Side-chain swaps in an antibody Fv modelled against a MoaD/ThiS family protein

Target, a MoaD/ThiS family protein from Gammaproteobacteria: MKIFLSYINNSKTHLKEFEVAEGSTVKDLLEHNEVRHLIKKQQNHDYKIGVNGEILDGKFFPKPDKYRLNEGERVEFYGPLKVDPKENRKKRSS

Starting Fv, numbered sequentially along each chain: VH: QVQLVQSGAEVKKPGASVKVSCKASGYTFDIYFDSWVRQAPGQGIEWMGWIITDDYVWNYAQKVQGRVTMTTDRSTSTAYMDLRSLRSDDTAVYYCARKVRKKDPNGRPVVLELVWGQGTTVTVSS VL: DVVMTQSPLSLPVTLGQPASISCRSSQSLLLGGGVDFLNWFQQRPGQSPRRLIYKASNRDSGVPDRFSGSGSGTDFTLKISRVEAEDVGFYYCMQYVHLRATFGGGTKVEIK

Structure prediction before any mutation:
């Protein structure tokens, strides 16, 4: 089935098409090698995932591992565009 | 009910900055989507950008890219739009809009509504 | 960059009569699942904008059923089945198929 991925890179919005198996979840899409390559820098930080403009937060909509995709849906990867370096060092400190 | 209250009108000179606030009252949801638009006198609506709560993700219109910063403050449920290097063609009414989740009596979200602030007039003149 | 074109720019209507507003996009707003990423907004004189229609045909909460949206791809229509005095104002379409939204130029609805 045909699925679209929207993401932001260098302040530009990108929209790419993918073919995935029927019954795939949003998590399955995000684990696809090509998708990982497109968003890999942003996956090292907190991010949000949406489908057709709705955030998958587990409250109103299921989380990505529970959301089963339908034909032609747009998955939105909202990577962090602002990271507090002080807070990042605290979380990763050694 | 949820209301969005924006900061008051501002008069600025070219080259200055303005920071418009948009405070929500009447709810405590964790994650929301804040959008900003503007409307010059006698003109249509122009989209400026959006930001997701938690300050990690934003997207700005090309016309204001590099001059605008949008932020949020979760502790006060307030969104901010800071526009720098003002020009006379930045004179407009600025609106915030927020997608808000309403809960039923059992505390579950029922409806996603789009709520607008009342607008903030920014005048840029010599 | 998706350009949104509305027509007419001005629409004088008689109370109780239907009104129709057209919106055309420079690119398809339809993705493969049959979802059109188009909203319609109303702005009454001196007021903030209000979303009427989302995803081309869905009425927002509290919007009267005399408002309906139709169309797909590049051509969209907002209809008011029976215009009331409170429907005076400006109407805008907006695309969000890409994460950068753009608005149409607006249509002024007024009572003749």
């Amino acid at each position: 089935m045909k699925i679209f991925l929207s993401y932001i890179n260098n302040s530009k919005t990108h929209l790419k098409e993918f073919e995935v198996a029927e019954g795939s979840t949003v998590k399955d899409l995000l684990e696809h090698n090509e998708v990982r390559h497109l968003i890999k820098k942003q996956q090292n930080h907190d991010y949000k995932i949406g489908v057709n403009g709705e955030i998958l937060d587990g409250k109103f909509f299921p989380k990505p591992d529970k959301y089963r995709l339908n034909e032609g849906e747009r998955v939105e990867f909202y990577g962090p565009l602002k990271v507090d370096p002080k807070e990042n060092r605290k979380k990763r400190s050694s | 009910q949820v209301q969005l209250v924006q900061s008051g009108a501002e008069v600025k000179k070219p080259g200055a900055s303005v920071k418009v606030s948009c405070k929500a009252s009447g709810y405590t949801f964790d994650i929301y989507f804040d959008s900003w638009v503007r409307q010059a006198p006698g003109q249509g609506i122009e989209w400026m950008g959006w930001i997701i709560t938690d300050d990690y993700v934003w997207n700005y219109a090309q016309k204001v890219q590099g001059r605008v910063t949008m932020t949020t403050d979760r502790s006060t449920s307030t969104a901010y739009m800071d526009l720098r290097s003002l020009r006379s063609d930045d004179t407009a009414v600025y609106y915030c809009a927020r997608k808000v989740r309403k809960k039923d009596p059992n505390g579950r979200p029922v409806v996603l509504e789009l709520v607008w602030g009342q607008g903030t007039t920014v005048t840029v003149s010599s | 960059d998706v350009v949104m074109t509305q027509s007419p720019l001005s629409l004088p209507v008689t109370l109780g009569q239907p009104a129709s507003i057209s919106c055309r996009s420079s690119q398809s707003l339809l993705l493969g699942g049959g979802v059109d990423f188009l909203n319609w907004f109303q702005q009454r004189p001196g007021q903030s904008p209000r979303r009427l229609i989302y995803k081309a045909s869905n009425r927002d909460s509290g919007v009267p059923d005399r408002f309906s949206g139709s169309g797909s791809g590049t051509d969209f229509t907002l209809k008011i089945s029976r215009v009331e005095a409170e429907d005076v104002g400006f109407y805008y379409c907006m695309q969000y198929v890409h994460l950068r939204a753009t608005f149409g130029g607006g249509t002024k609805v007024e009572i003749k």

None of these antibodies was made or assayed, so every structure and every effect on binding is a computed prediction.

1. The first variant was heavy-chain Asn59Arg + light-chain Leu99Asn. Asn59 had rested against target Ile8, and Leu99 against target Ser6, Ile8 and Tyr78. The pair was strongly disfavored by the calculation, and the starting design remained the parent. No reliable binding pose emerged. Placing a charge and a small polar group beside a largely hydrophobic patch may have been the trouble, though neither swap could be blamed individually.

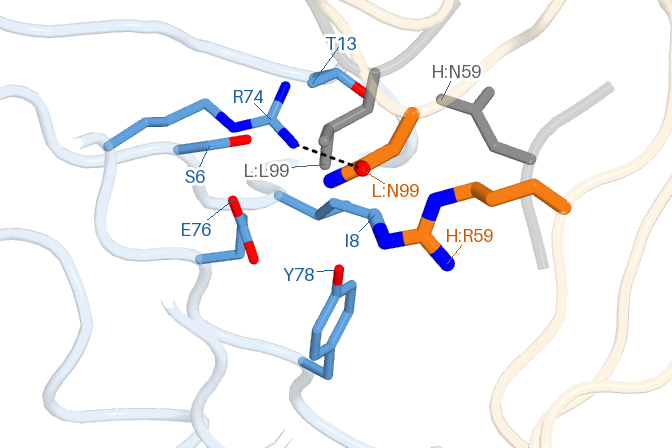
Light-chain Leu99Asn and heavy-chain Asn59Arg near target Ser6, Ile8 and Tyr78, with old side chains gray, new ones orange and target residues blue. Dashes in these pictures mark polar contacts in a single prediction; the discussion ignores those that don't recur across predictions.

2. In light-chain Gly33Ser + Leu99Gln, the glycine had only grazed target Glu71 and Gly72, while the leucine had lain on Ser6, Ile8 and Tyr78. This was predicted to be harmless but no improvement, so the parent stayed. Ser33 brushed target Glu71, Gln99 still reached Ile8 and Tyr78, and heavy-chain Trp58 left target Lys82. Position 99 apparently tolerated a polar tip on a side chain long enough to pack.

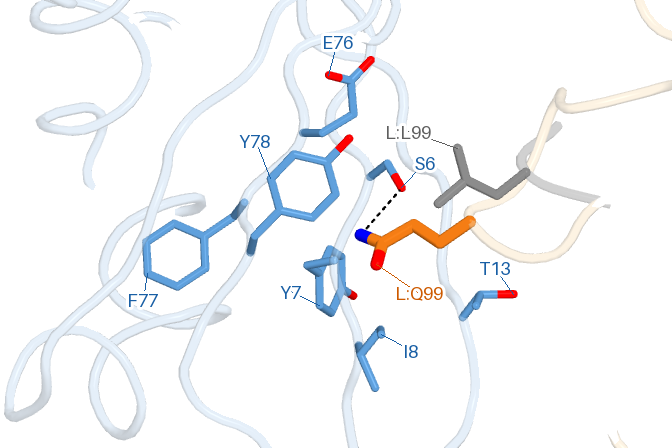
Light-chain Leu99Gln with target Ser6, Ile8 and Tyr78.

3. Next came heavy-chain Tyr32Thr + light-chain Arg100Thr. Tyr32 had no consistent target contact, and Arg100 had hydrogen-bonded to the backbone of target Ser11. The variant outperformed the parent in silico and replaced it. Thr32 lightly touched target Ile55, Thr100 lightly touched target Thr13, and heavy-chain Asp30 moved near the like-charged target Asp57. These contacts did not explain the gain, but the arginine's hydrogen bond was evidently dispensable.

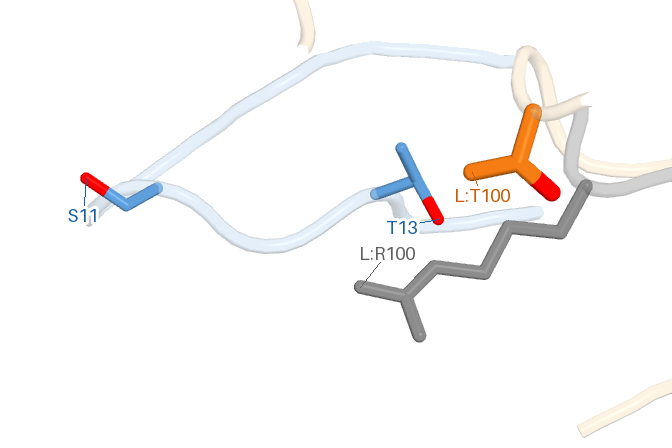
Light-chain Arg100Thr beside target Ser11 and Thr13.

4. Heavy-chain Asp55Glu + light-chain Lys55Gln altered two residues that had no steady partner on the target in the parent's model. The result was level by the score, and neither swap was kept. Glu55 still reached nothing consistently, and Gln55 just brushed target Asn52, which fitted the lack of an effect.

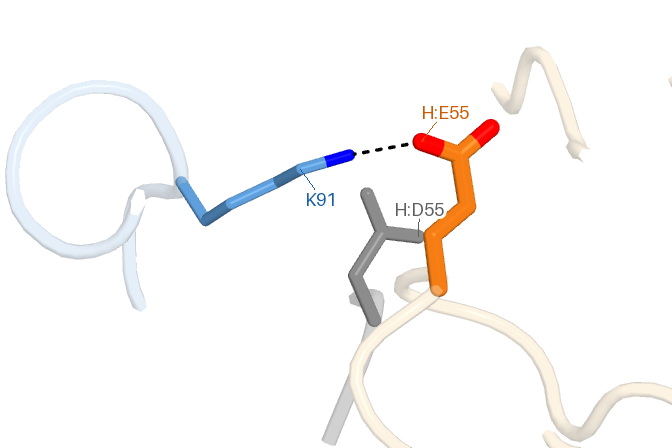
Heavy-chain Asp55Glu with target Lys91.

5. Before heavy-chain Tyr56Asp + light-chain Tyr96Trp, Tyr56 had skimmed target Pro80 and Leu81, and Tyr96 had used its backbone to hydrogen-bond to target Arg74. The swaps were expected to hurt and were dropped. Trp96 kept that bond and added packing on target Gly53, but Asp56 sat close to target Asp46, and heavy-chain Trp50 lost target Ile8. Repulsion between the two aspartates was a plausible cost.

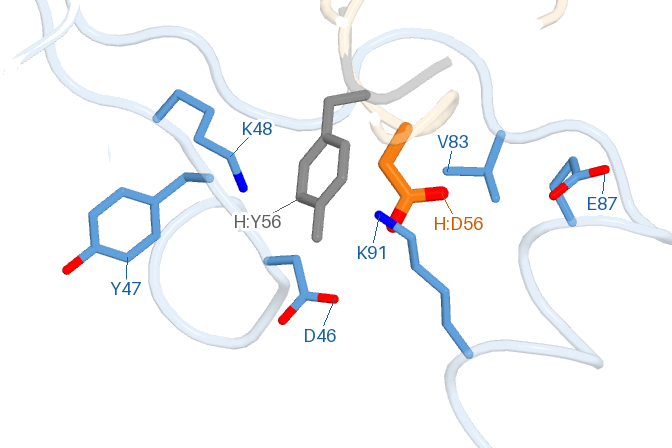
Heavy-chain Tyr56Asp near target Asp46, Tyr47 and Lys48.

6. Heavy-chain Asp55Tyr + light-chain Leu31Ile replaced an aspartate with no lasting contact and a leucine lying across target Phe4, Leu15 and Arg74. The variant was inferior by the score, leaving the parent in place. Tyr55 hydrogen-bonded to the backbone of target Asp46 and Tyr47 and packed on both, as well as on Lys48 and Pro80. Ile31, however, retained only Phe4. Isoleucine branches closer to the backbone than leucine, and its lost reach may have outweighed all that the tyrosine added.

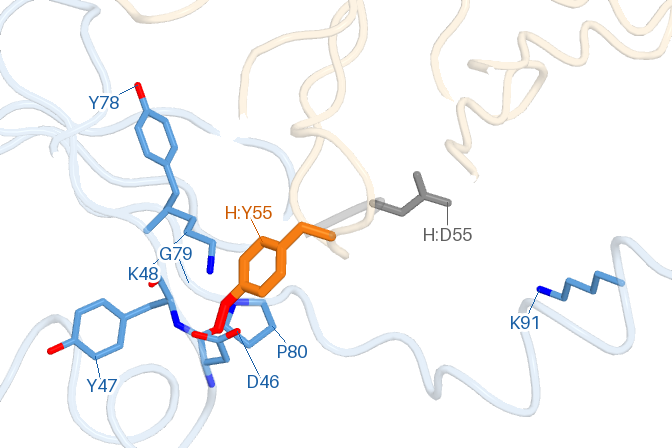
Heavy-chain Asp55Tyr among target Asp46, Tyr47, Lys48 and Pro80.

7. In heavy-chain Leu112Phe + light-chain Tyr96Phe, Leu112 had been packed against target Glu54, and Tyr96 had made its backbone bond to target Arg74. This underperformed in silico and was set aside. Phe96 preserved the bond, whereas Phe112 hardly met Glu54. Heavy-chain Asp30 shifted from target Asp57 onto Phe60. The rigid ring at 112 may have fitted less well than leucine, although the missing hydroxyl at 96 could also have mattered.

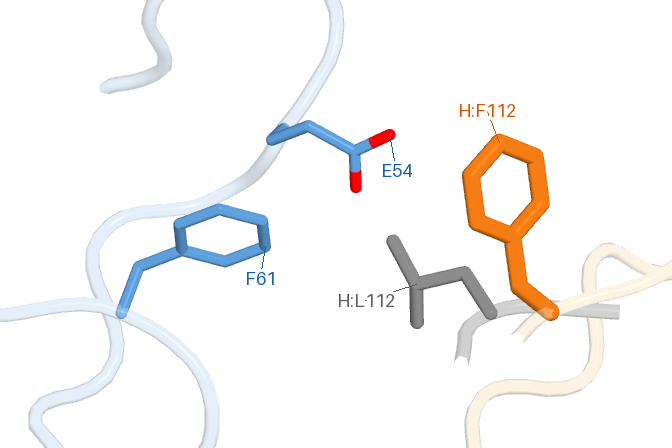
Heavy-chain Leu112Phe with target Glu54 and Phe61.

8. Heavy-chain Asn59Ile + Arg101Tyr changed the asparagine on target Ile8 and an arginine that had formed a salt bridge with target Asp57 while leaning on Phe60. The calculation favored the variant, which became the parent. Ile59 stayed on Ile8, and Tyr101 gave up the salt bridge to pack on target Lys59 and Phe60. Heavy-chain Tyr56 settled onto target Pro80, and heavy-chain Asp30 no longer crowded Asp57. A better hydrophobic match for Ile8 was a reasonable explanation, but the two swaps shared the credit.

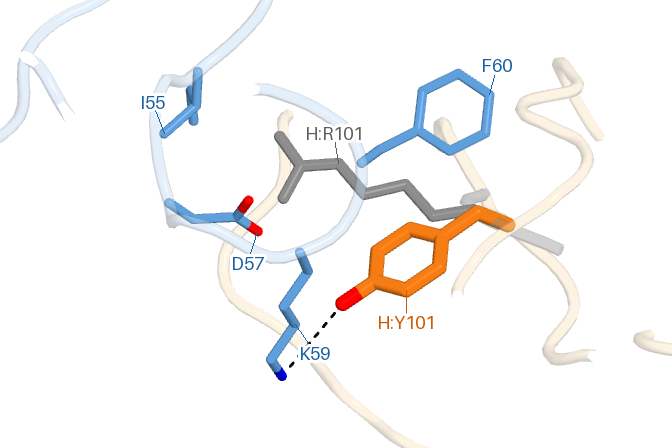
Heavy-chain Arg101Tyr near target Asp57, Lys59 and Phe60.

9. With heavy-chain Ile31Asp + light-chain Leu99Phe, the outgoing isoleucine had touched target Lys48 and Ile55, and the leucine target Ser6, Ile8 and Thr13. The combination was predicted to be harmful and was not adopted. Asp31 formed a salt bridge with Lys48 but lost Ile55, Phe99 spread onto target Tyr7 and Tyr78 as well, and heavy-chain Lys99 packed on target Glu54. The new charge pair may not have repaid the lost hydrophobic contact, or the ring may have been too bulky.

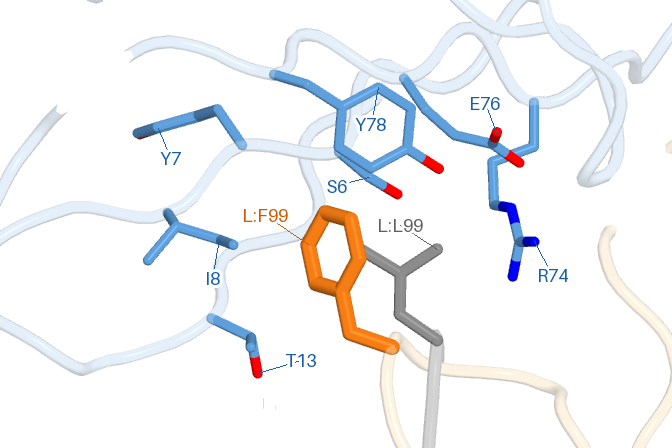
Light-chain Leu99Phe against target Ser6, Tyr7, Ile8, Thr13 and Tyr78.

10. Heavy-chain Asp30Gly + Lys103Arg involved an aspartate salt-bridged to target Lys59 and a lysine without a regular partner. It was disfavored by the calculation, so the parent stood. Neither new residue held a target contact, making the lost salt bridge the likeliest cause, perhaps along with the looser loop that glycine allows.

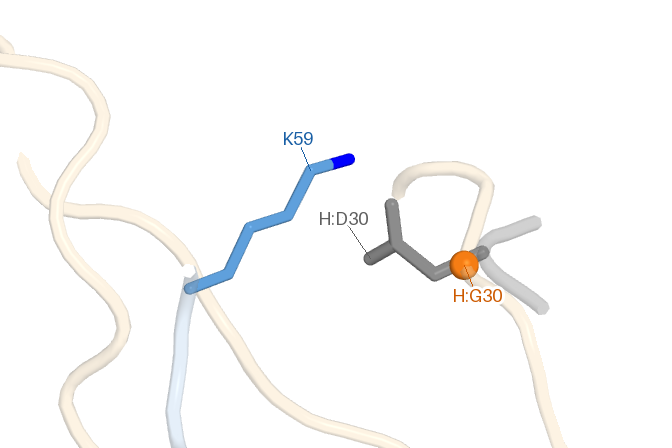
Heavy-chain Asp30Gly beside target Lys59.

11. In heavy-chain Lys102Gly + light-chain Leu99Phe, Lys102 had made no stable contact, and Leu99 had sat on target Ser6, Ile8 and Thr13. The variant underperformed badly in silico and was discarded. Gly102 stayed clear of the target, while Phe99 extended to target Tyr7, Glu76, Phe77 and Tyr78, and the pose shifted. Heavy-chain Phe33 and Trp50 both came off Tyr78, and heavy-chain Ile31 left target Lys48. Some contacts formed elsewhere, but heavy-chain Arg74 also approached the like-charged target Lys59. The ring may have displaced its neighbors, possibly aided by a more flexible CDR-H3.

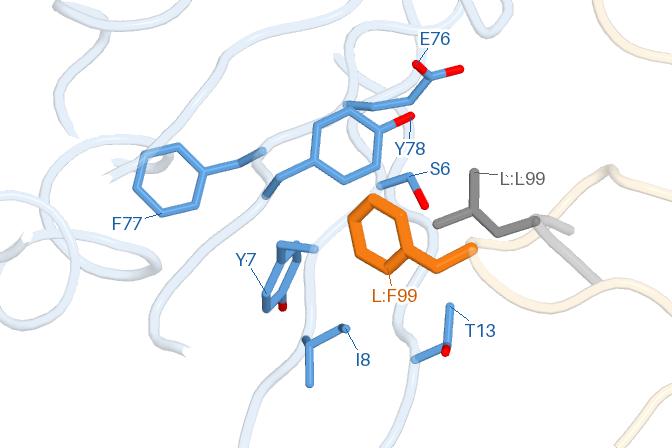
Light-chain Leu99Phe with target Ser6, Ile8, Glu76, Phe77 and Tyr78.

12. Heavy-chain Tyr56Phe + light-chain Phe37Glu changed two aromatics. Tyr56 had by then covered target Asp46, Tyr47, Lys48, Gly79 and Pro80, and Phe37 had packed on target Asn52 and Arg74. The pair was expected to hurt severely and went no further. The model could not place the antibody with confidence. Trading a packed ring for a carboxylate was the more drastic change and so the stronger suspect, even with an arginine nearby.

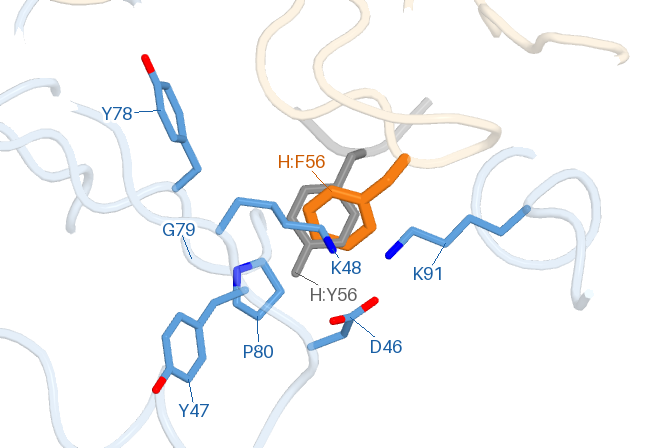
Heavy-chain Tyr56Phe near target Asp46, Tyr47, Lys48 and Pro80.

13. Ahead of heavy-chain Phe33Leu + Tyr101Phe, Phe33 had lain against target Ile55 and Tyr78, and Tyr101 against target Lys59 and Phe60. The variant was far inferior by the score, and the parent was retained. Leu33 had no steady contact, and Phe101 kept only Phe60. The antibody shifted, bringing light-chain Leu99 onto Tyr78 but pulling heavy-chain Ile31 and Tyr56 off target Lys48 and Pro80, respectively. Leucine was probably too small to stand in for the ring at 33.

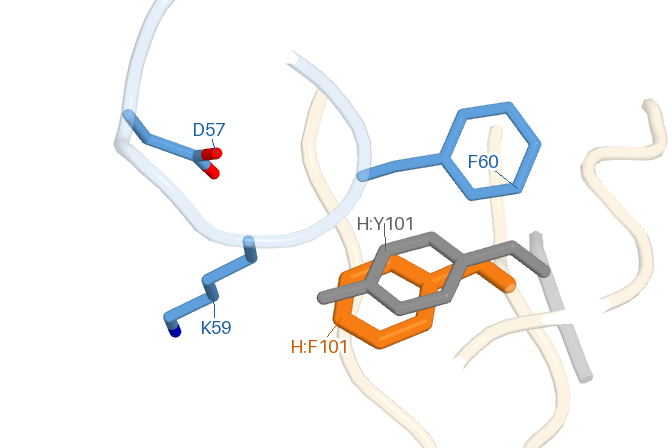
Heavy-chain Tyr101Phe with target Asp57, Lys59 and Phe60.

14. Heavy-chain Tyr101Asp + light-chain Tyr96Glu replaced the tyrosine on target Lys59 and Phe60 and the one whose backbone bonded to target Arg74. This was predicted to be helpful, and both swaps passed into the new parent. Asp101 still packed on Phe60, Glu96 kept the backbone bond, and heavy-chain Trp58 regained target Lys82. No new salt bridge appeared, so any benefit from placing acids near Lys59 and Arg74 remained an inference.

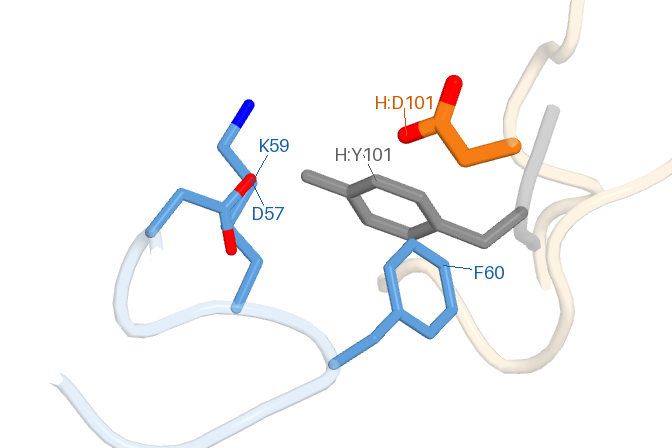
Heavy-chain Tyr101Asp near target Asp57, Lys59 and Phe60.

15. In heavy-chain Val57Ile + light-chain His98Asp, Val57 had rested on target Tyr78 and Gly79, and His98 had hydrogen-bonded through its backbone to target Thr13. The calculation disfavored the pair, and it was not kept. Both new residues reproduced the old contacts, which left the decline unexplained.

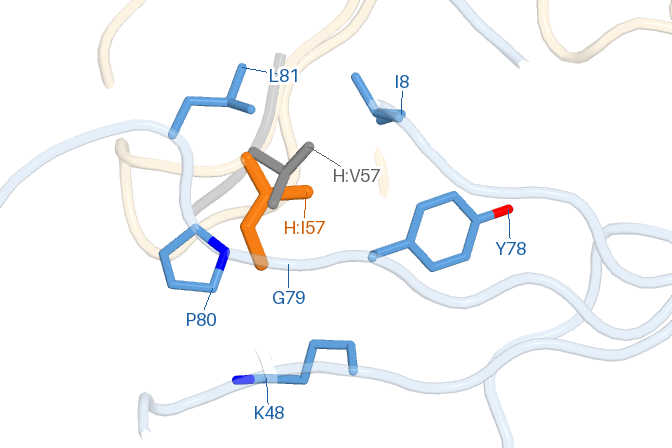
Heavy-chain Val57Ile beside target Tyr78 and Gly79.

16. Heavy-chain Lys102Gly + light-chain His98Asp combined a swap at a lysine lacking steady contacts with one at the histidine bonded to target Thr13. It was expected to hurt, so the parent was unchanged. Gly102 found no partner and Asp98 kept the backbone bond, but heavy-chain Leu112 lost target Phe60 and light-chain Leu99 lost Thr13. Each swap had now appeared in two losing variants, which cast suspicion on both without isolating either.

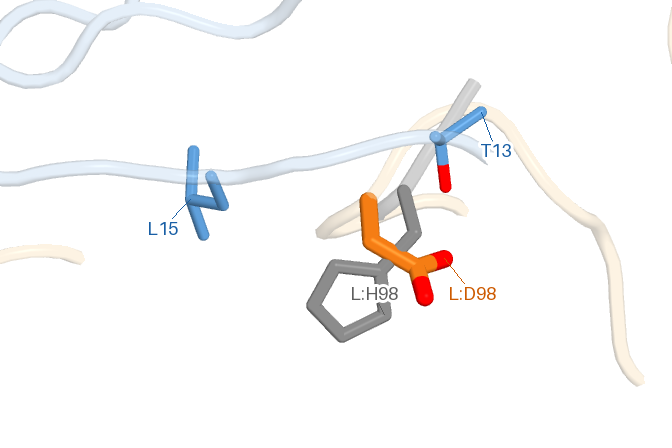
Light-chain His98Asp with target Thr13 and Leu15.

17. For heavy-chain Lys103Arg + light-chain Leu99Phe, the lysine had been free of regular contacts, and the leucine had packed on target Ser6, Thr13 and Glu76. The variant was predicted to be very harmful and was rejected. Arg103 grazed target Lys59, and Phe99 additionally pressed on target Tyr7, Ile8, Phe77 and Tyr78. Heavy-chain Ile52 gained target Lys48, while heavy-chain Trp58 lost Lys82. Phe99 had now accompanied a decline with three different partner swaps, suggesting that its wider footprint reflected crowding.

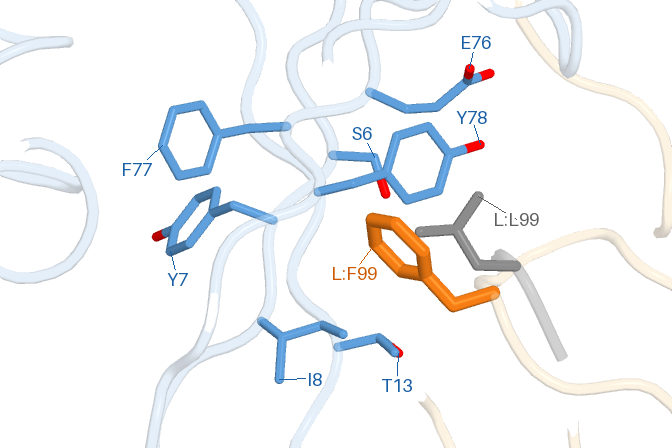
Light-chain Leu99Phe among target Ser6, Ile8, Thr13, Glu76 and Tyr78.

The best design overall was variant 14, carrying heavy-chain Tyr32Thr + Asn59Ile + Arg101Asp and light-chain Tyr96Glu + Arg100Thr. It was far superior to the start by the score, with a moderately confident predicted interface.

Its sequence: VH: QVQLVQSGAEVKKPGASVKVSCKASGYTFDITFDSWVRQAPGQGIEWMGWIITDDYVWIYAQKVQGRVTMTTDRSTSTAYMDLRSLRSDDTAVYYCARKVDKKDPNGRPVVLELVWGQGTTVTVSS VL: DVVMTQSPLSLPVTLGQPASISCRSSQSLLLGGGVDFLNWFQQRPGQSPRRLIYKASNRDSGVPDRFSGSGSGTDFTLKISRVEAEDVGFYYCMQEVHLTATFGGGTKVEIK

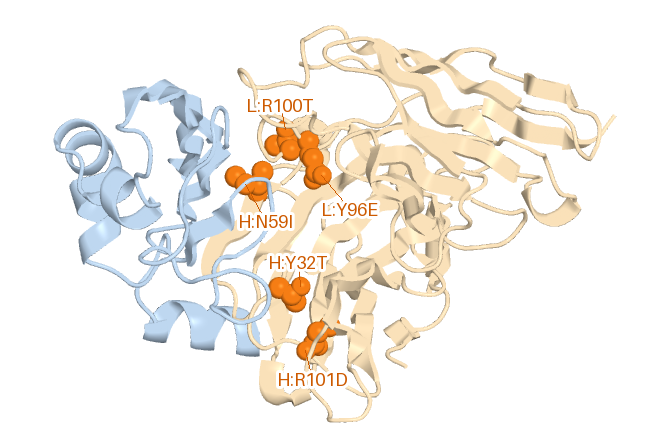
The whole final complex, with the target pale blue, the antibody pale orange and side chains that differ from the start as orange spheres.

Since swaps came in pairs, preferences at single positions remained inferences. The predictions favored hydrophobic cover for target Tyr78 and Ile8, supplied by heavy-chain Phe33, Trp50, Ile52, Val57 and Ile59, with an aromatic ring at 33. Beside these, light-chain 99 suited a medium-sized side chain such as leucine or glutamine. Around target Arg74, the models preferred leucine at light-chain 31 and phenylalanine at 37, together with backbone hydrogen bonds from light-chain 96 and 97.

Target Phe60 was covered by heavy-chain Asp101, Pro109 and Leu112. The favored design also kept salt bridges from heavy-chain Asp30 to target Lys59 and from heavy-chain Lys99 to target Glu54, and had acids at heavy-chain 101 and light-chain 96.

The predictions argued against phenylalanine at light-chain 99, an acid facing target Asp46, and charged replacements at packed sites such as heavy-chain 31 and 59 or light-chain 37. More tentatively, they disfavored glycine at heavy-chain 102 and aspartate at light-chain 98. Added contacts did not reliably improve predicted binding, especially when existing packing was lost along the way.